Tuning a nanobody against a Brevundimonas RelE/ParE family toxin

The target is a RelE/ParE family toxin from a type II toxin-antitoxin system in Brevundimonas, possibly just one domain of the protein.

Target sequence: MSSKPIRQRPAAIDDHDAVVDYYLEQSGNGLATRFSAALKDAFERIGCNPGVGSRLVGDHCGLPGLRTWPVSGFPYLVCYFDTSDYIDVLRILHGARDLDALLADPPEGMDQA

Starting nanobody (VHH): EVQLVESGGGVVQPGRSLRLSCAASGFTSRIYIDHWVRQAPGKGLEWIGNINRRGNAEYNPSLKSLVTISRDDSTNTLYLQMNSLRAEDTAIYYCAREYLRVSEDGISYERSWGKGTLVTVSS

Computed backbone of the complex, before any changes:
Amino acid sequence: MSSKPIRQRPAAIDDHDAVVDYYLEQSGNGLATRFSAALKDAFERIGCNPGVGSRLVGDHCGLPGLRTWPVSGFPYLVCYFDTSDYIDVLRILHGARDLDALLADPPEGMDQA
Amino acid sequence: EVQLVESGGGVVQPGRSLRLSCAASGFTSRIYIDHWVRQAPGKGLEWIGNINRRGNAEYNPSLKSLVTISRDDSTNTLYLQMNSLRAEDTAIYYCAREYLRVSEDGISYERSWGKGTLVTVSS
Repeated sequence: MSSKPIRQRPAAIDDHDAVVDYYLEQSGNGLATRFSAALKDAFERIGCNPGVGSRLVGDHCGLPGLRTWPVSGFPYLVCYFDTSDYIDVLRILHGARDLDALLADPPEGMDQA
Repeated sequence: EVQLVESGGGVVQPGRSLRLSCAASGFTSRIYIDHWVRQAPGKGLEWIGNINRRGNAEYNPSLKSLVTISRDDSTNTLYLQMNSLRAEDTAIYYCAREYLRVSEDGISYERSWGKGTLVTVSS
């Protein structure tokens, strides 16, 4: 009972892969490894306390119930819903570049910038 | 140097209507929610409601029938329409913007407040 399981939608898995690829190209394995570790820590925090995420982005975008939580040390947000049985991770998005995609398209059809 | 400036307050007779404005400037974040909050003399803060950039508003259930929040995105201005004012609506009215600040070192959720505008409902 200490943690809800994390389930990532395919788009969130693709987002993670894209961020890792970006950091590998910019600075090699160091930042990419730190990003993946910080993301894992963010998932653990969310699983232990699903209410930790802010409703700001969801309310702004008209997506009721969507919560966001930062990947510590990086300009990325985990975007998720807290369901009764699991954490539904929709996307992992850059807070300055990518969030407009949530405004333009519902979760299943979201644009990746 | 973000700034929120409320206007439209003053003395008004019971039963009248009043529209308050809140002009926002200096904000660079594209992700934000704007709020109206009031504080009556001797009381704590009372949340009135909020509005997102798409124009969708959410209200304090006890005030929902008395107020309307709206926005003009082209002028970055938030409005509070109050109808059938009563003495109990006498308060300092504040706008606030809750917004996302992004840097290469991380993301934070921030809130900025206006200075407030006084509404006095007096016969």

The site on the toxin includes a helical stretch carrying Leu56, Asp59 and His60, with Leu99 and Asp100 nearby. Beside it lies a surface of strands and loops that presents Thr68, Pro70, Phe74 through Leu77, Gly95 and Ala96. Numbering runs sequentially along each chain and follows no antibody scheme. All structures and effects on binding here are a prediction model's estimates, and none has been measured. Each step mutates the best nanobody so far, which I call the parent.

The first step, Ile31→Leu/Asp105→Tyr, is expected to hurt. In the parent, Ile31 of CDR1 nestles among target Leu56, Val57, His60 and Leu99, while Asp105 of CDR3 only grazes target Gly73 and Phe74. The variant cannot be placed reliably on the toxin, so neither mutation can be singled out, and the starting design stays.

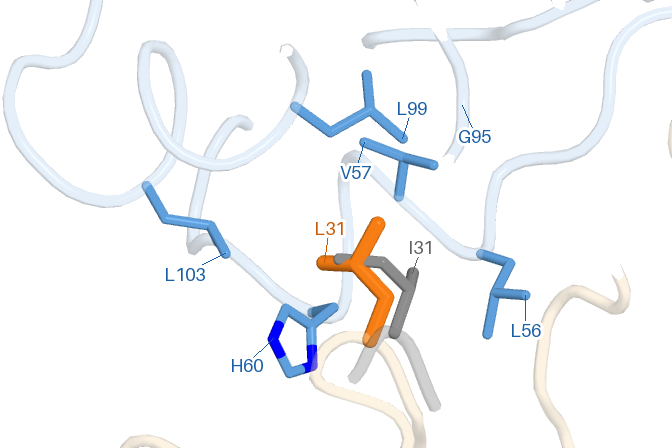
Ile31→Leu, with the old side chain in gray, the new one in orange, and target residues including Leu56, Val57, His60 and Leu99 in blue. Each close-up shows one of several predicted models, with close polar atoms joined by dashes; the description keeps to bonds found in a majority of the models.

Glu104→Asp/Ile107→Val, both in CDR3, should make little difference. Either acid at 104 merely brushes target Gly73, Phe74 and Pro75. Ile107 rests against target Pro75, Tyr76 and Leu77, and the shorter valine gives up only Tyr76, which suggests that this contact is dispensable. The pair is not kept.

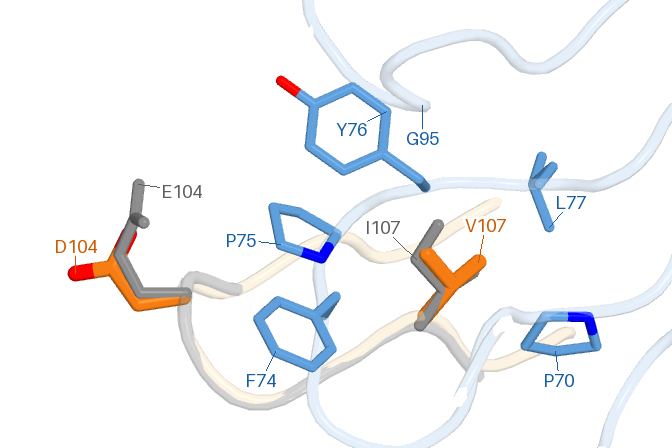
Ile107→Val and Glu104→Asp near target Phe74, Pro75, Tyr76 and Leu77.

Next comes Glu58→Asn/Tyr109→His, which is expected to help. Tyr109 of CDR3 lies against target Ser54, Leu56 and Pro70 and hydrogen bonds to Thr68, whereas histidine retains just Ser54 and Leu56. In CDR2, Glu58 has no stable contact, but Asn58 lightly touches target Asp59, and binder Asn50 gains a hydrogen bond to that aspartate. Removing a negative charge near Asp59 plausibly makes the approach easier, though the two mutations are not tested separately. This becomes the parent.

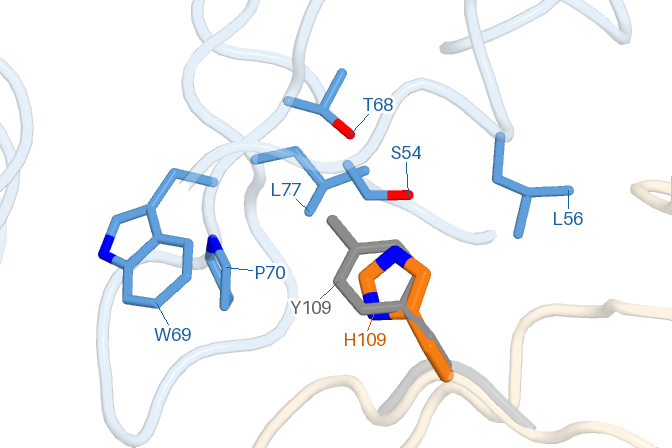
Tyr109→His beside target Ser54, Leu56, Thr68 and Pro70.

Val102→Trp/Asp105→Met is expected to hurt badly. Val102 of CDR3 sits on target Gly95 and Ala96, and Asp105 skims Gly73 and Phe74 on the toxin. Such close packing may leave no room for an indole, or the loop may need its aspartate. No dependable complex emerges to settle the question, and both mutations are dropped.

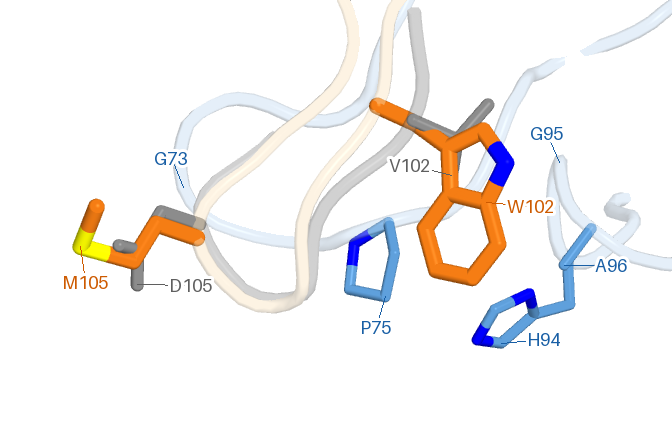
Val102→Trp and Asp105→Met with target Gly73, Pro75, Gly95 and Ala96.

With Asn52→His/Ile107→Val, binding is expected to suffer. Asn52 of CDR2 hydrogen bonds to the backbone of target Asp59 and His60 and leans on His60, while histidine hardly reaches either. Binder Asn50 also loses its bond to target Asp59, and binder Glu98 comes off target Leu56, although binder Ile33 picks up target His60. Valine again sheds only target Tyr76, so the disrupted CDR2 bonds are the likelier cause. The parent stands.

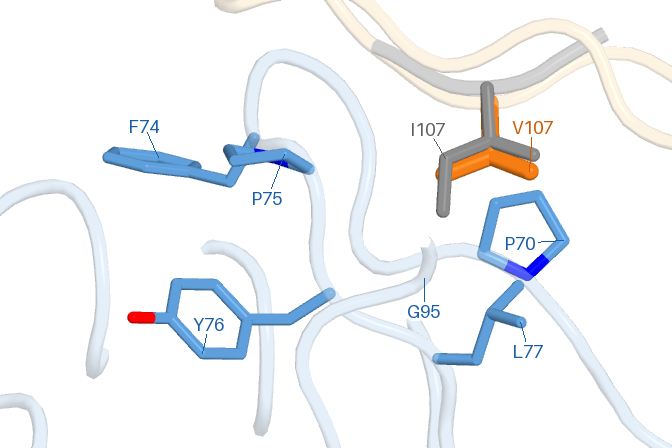
Ile107→Val against target Pro75, Tyr76 and Leu77.

The step Ile31→His/His109→Ala is predicted to do serious harm. It puts a polar ring where Ile31 meets target His60 and Leu99, and removes the ring that covers target Ser54 and Leu56. Either could weaken the packing, but the variant has no trustworthy placement to inspect, and it is discarded.

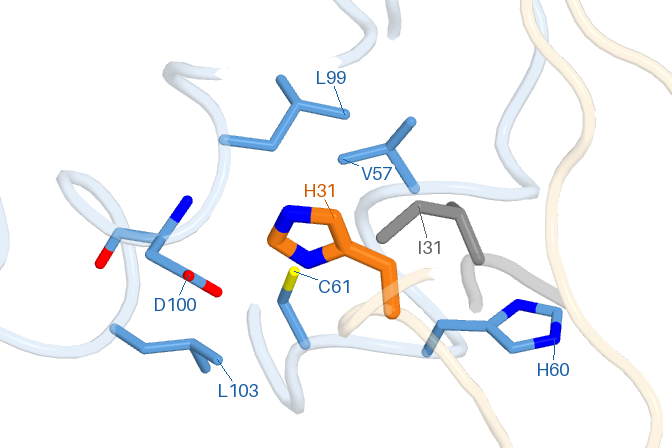
Ile31→His among target Val57, His60, Leu99 and Asp100.

Ile33→Val, alone in CDR1, is expected to help. Isoleucine contacts target Leu56 and Asp59, and valine keeps both while adding His60. One methylene less probably lets the loop settle more snugly on the helix. The salt bridge from binder Arg30 to target Asp100 disappears, yet the design comes out ahead, and Val33 is carried forward.

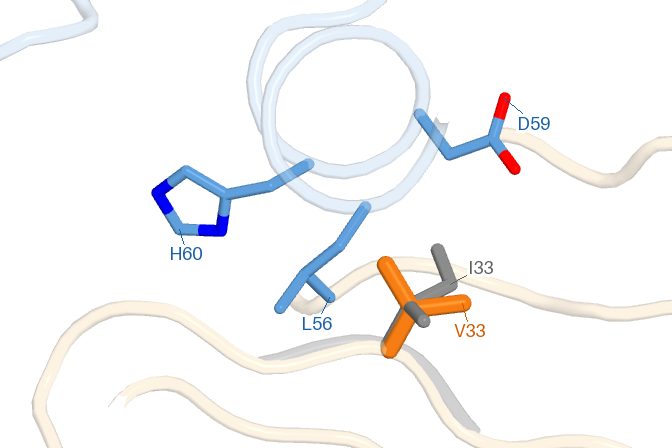
Ile33→Val facing target Leu56, Asp59 and His60.

Tyr32→Leu/Asn50→Lys should hurt a great deal. Tyr32 of CDR1 makes only glancing contact with target Leu56 and His60, while Asn50 supplies the hydrogen bond to target Asp59. Lysine looks attractive beside an aspartate but may be too long for this spot, and the tyrosine may support its own loop. With no reliable bound structure these remain guesses, and neither mutation is kept.

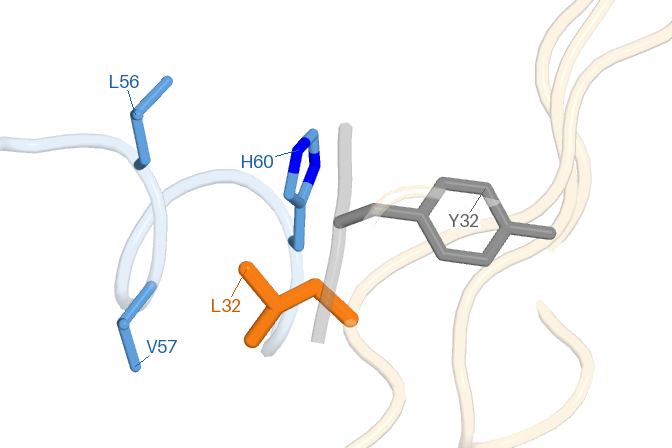
Tyr32→Leu near target Leu56, Val57 and His60.

On its own, Ile107→Val is expected to be neutral. Valine holds target Pro75 and Leu77 and lets go of Tyr76, and the salt bridge between binder Arg30 and target Asp100 reappears. Either branched side chain seems adequate for this hydrophobic patch. The parent keeps isoleucine.

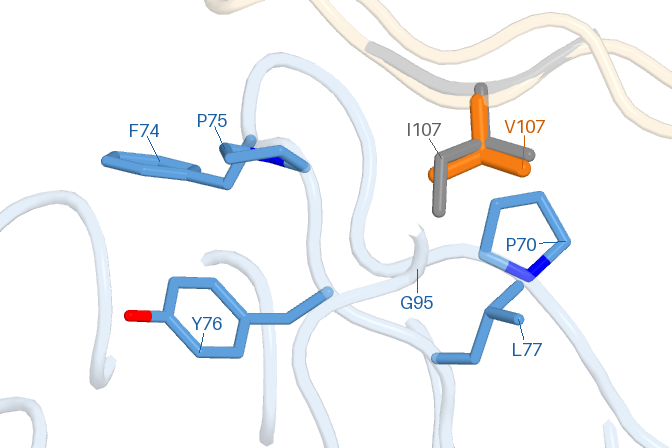
Ile107→Val with target Pro70, Pro75, Tyr76 and Leu77.

Glu98→Met/Ile107→Phe, both in CDR3, is expected to hurt severely. In the parent, Glu98 lies against target Leu56 and Ile107 spans target Pro75 to Leu77. A rigid ring may fit that patch poorly, or the glutamate's polar end may matter. The model finds no convincing way to seat this variant, and it is set aside.

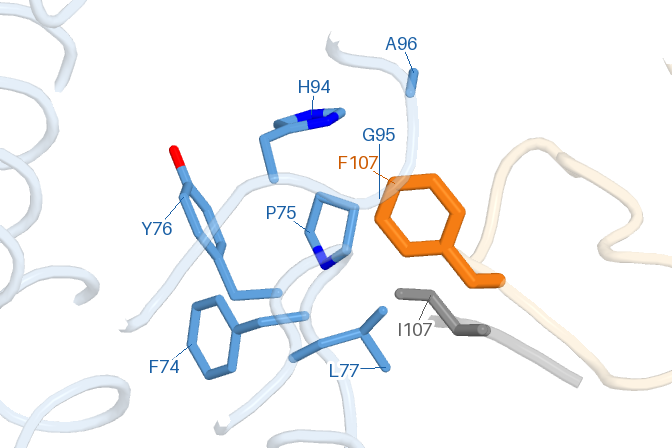
Ile107→Phe overlaid on the parent's pose, near target Pro75, Tyr76, Leu77 and Gly95.

For Glu104→Ser, the prediction is no real change. Serine skirts target Gly73, Phe74 and Pro75 just as glutamate does, as you might expect at the rim of an interface. Binder Arg30 regains target Asp100 and binder Val102 reaches target Pro75, without a net benefit, so Glu104 stays.

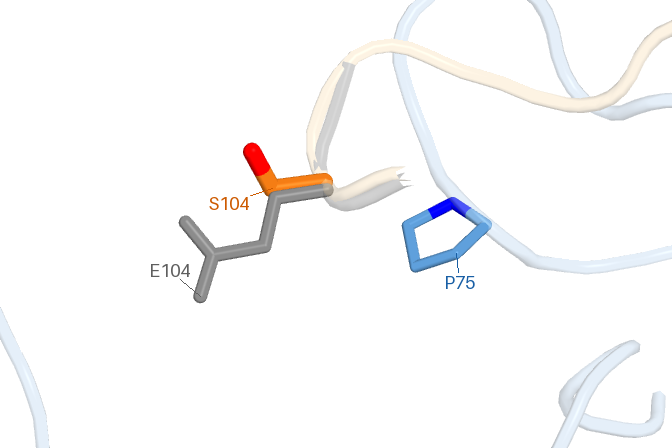
Glu104→Ser next to target Pro75.

Ala57→Thr/Ile107→Val is expected to hurt substantially. Neither alanine nor threonine at this CDR2 position holds a contact with the toxin, and valine keeps its usual target Pro75 and Leu77. Since valine alone is neutral in this same parent, suspicion falls on threonine or the combination. The effect may be indirect: binder Asn52 loses its packing and hydrogen bond with target His60, which binder Arg53 now touches. The parent is retained.

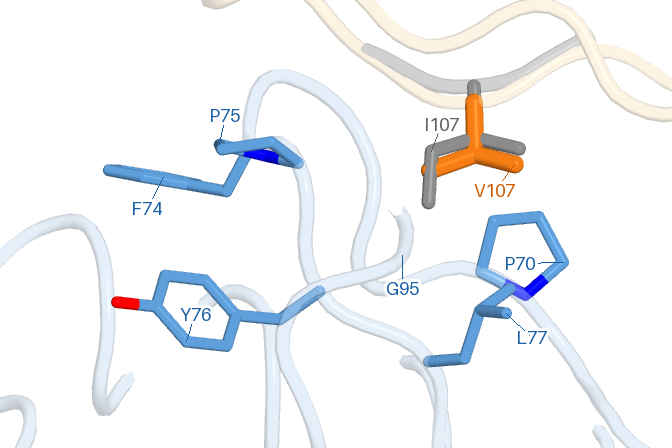
Ile107→Val beside target Phe74, Pro75, Tyr76 and Leu77.

Ser29→Phe/Gly106→Trp is expected to help. Position 29 in CDR1 has no lasting target contact before or after. In CDR3, Gly106 grazes target Gly73, Phe74 and Pro75, and tryptophan grazes only the latter two, so direct contacts do not explain the gain. Elsewhere, binder Glu98 gains a hydrogen bond to target Ser54, binder Leu100 meets target Leu77, and binder Arg30 pairs with target Asp100, while binder Ile107 leaves target Tyr76. One or both aromatics may shift how the loops sit. Both go into the new parent.

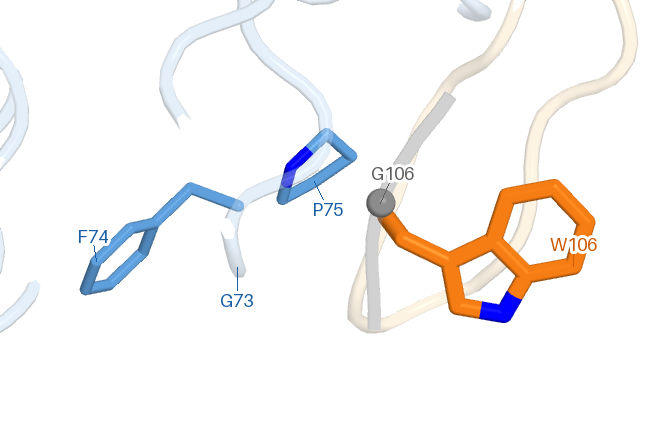
Gly106→Trp alongside target Gly73, Phe74 and Pro75.

Tyr32→Phe/Arg54→Lys is predicted to leave binding about where it is. Where Tyr32 only brushes target Leu56 and His60, Phe32 hydrogen bonds to His60 through its backbone, which needs no hydroxyl. In CDR2, lysine gives up the faint contacts that Arg54 makes with target Cys61 and Leu103. Neither mutation is adopted.

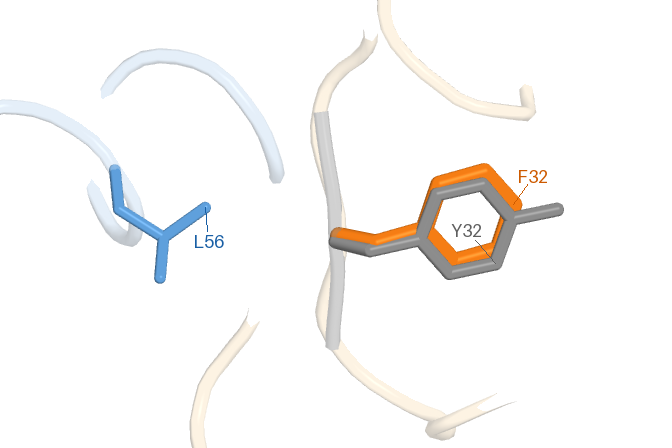
Tyr32→Phe near target Leu56.

Glu98→Trp/His109→Tyr is expected to hurt heavily. Glu98 bonds to target Ser54 and rests on Leu56. In this parent His109 touches those same residues, plus target Pro70 and Thr68, with a hydrogen bond to the threonine. Enlarging both side chains may crowd their shared patch, although the variant yields no credible complex to confirm that. It is rejected.

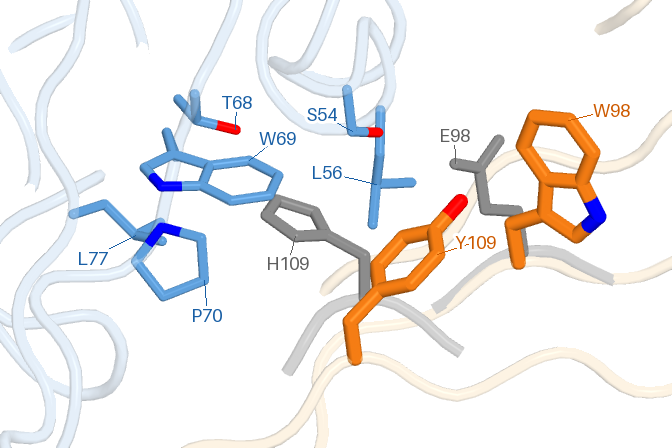
His109→Tyr and Glu98→Trp overlaid on the parent's pose, with target Ser54, Leu56, Thr68 and Pro70.

From Asn52→Tyr/Glu98→Tyr, a large loss is expected. Bulky rings replace the side chains that bond to the target backbone at Asp59 and His60 and to target Ser54, and they probably cannot reproduce that geometry. The variant's position on the toxin is too uncertain to divide the blame, and the parent remains.

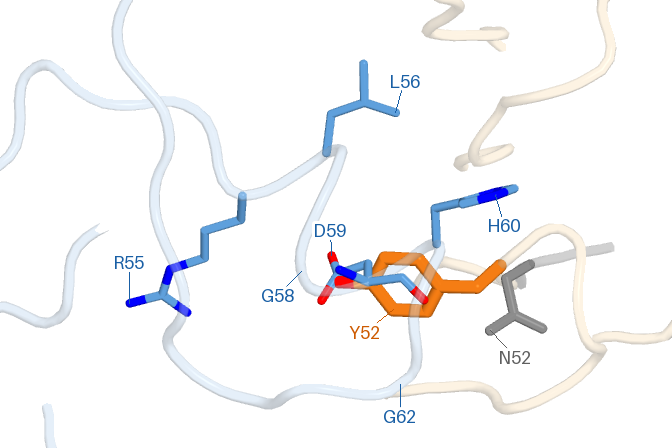
Asn52→Tyr overlaid on the parent's pose, near target Leu56, Asp59 and His60.

The best design overall carries Ser29→Phe/Ile33→Val/Glu58→Asn/Gly106→Trp/Tyr109→His. It is predicted to be far better than the start, and its interface is modelled with confidence.

Final sequence: EVQLVESGGGVVQPGRSLRLSCAASGFTFRIYVDHWVRQAPGKGLEWIGNINRRGNANYNPSLKSLVTISRDDSTNTLYLQMNSLRAEDTAIYYCAREYLRVSEDWISHERSWGKGTLVTVSS

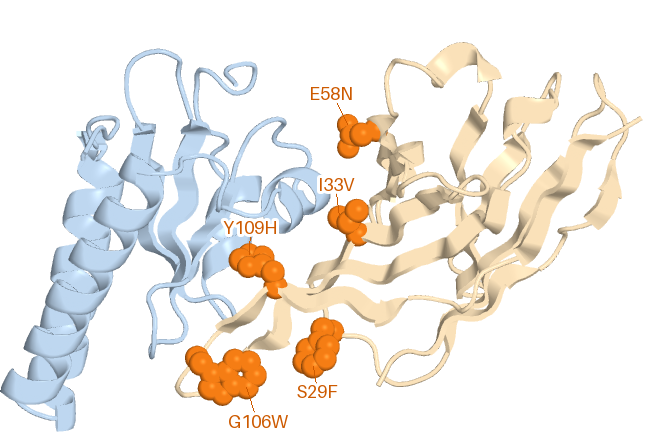
The whole final complex, with the target in pale blue, the binder in pale orange, and side chains that differ from the start as orange spheres.

Against the toxin's helices, the predictions favor compact hydrophobic side chains in CDR1: Ile31 on target His60 and Leu99, and Val33 on target Leu56, Asp59 and His60. In CDR2 they favor short amides, with Asn50 bonding to target Asp59 and Asn52 to the backbone of Asp59 and His60, and perhaps a neutral residue at binder position 58. The salt bridge from binder Arg30 to target Asp100 comes and goes without tracking the outcome.

In CDR3 they favor the polar Glu98 and His109 around target Ser54, Leu56 and Thr68, and the aliphatic Leu100, Val102 and Ile107 across target Pro75, Leu77, Gly95 and Ala96. Binder position 104 is tolerant, and large aromatics are accepted at 29 and 106, which have little or no target contact. The predictions argue against threonine at binder position 57, against replacing Ile31, Asn50 or Asn52, and against bulky rings at 98, 102 or 107. Each of those warnings comes from paired mutations, so treat it as a likely risk whose individual cost is unknown.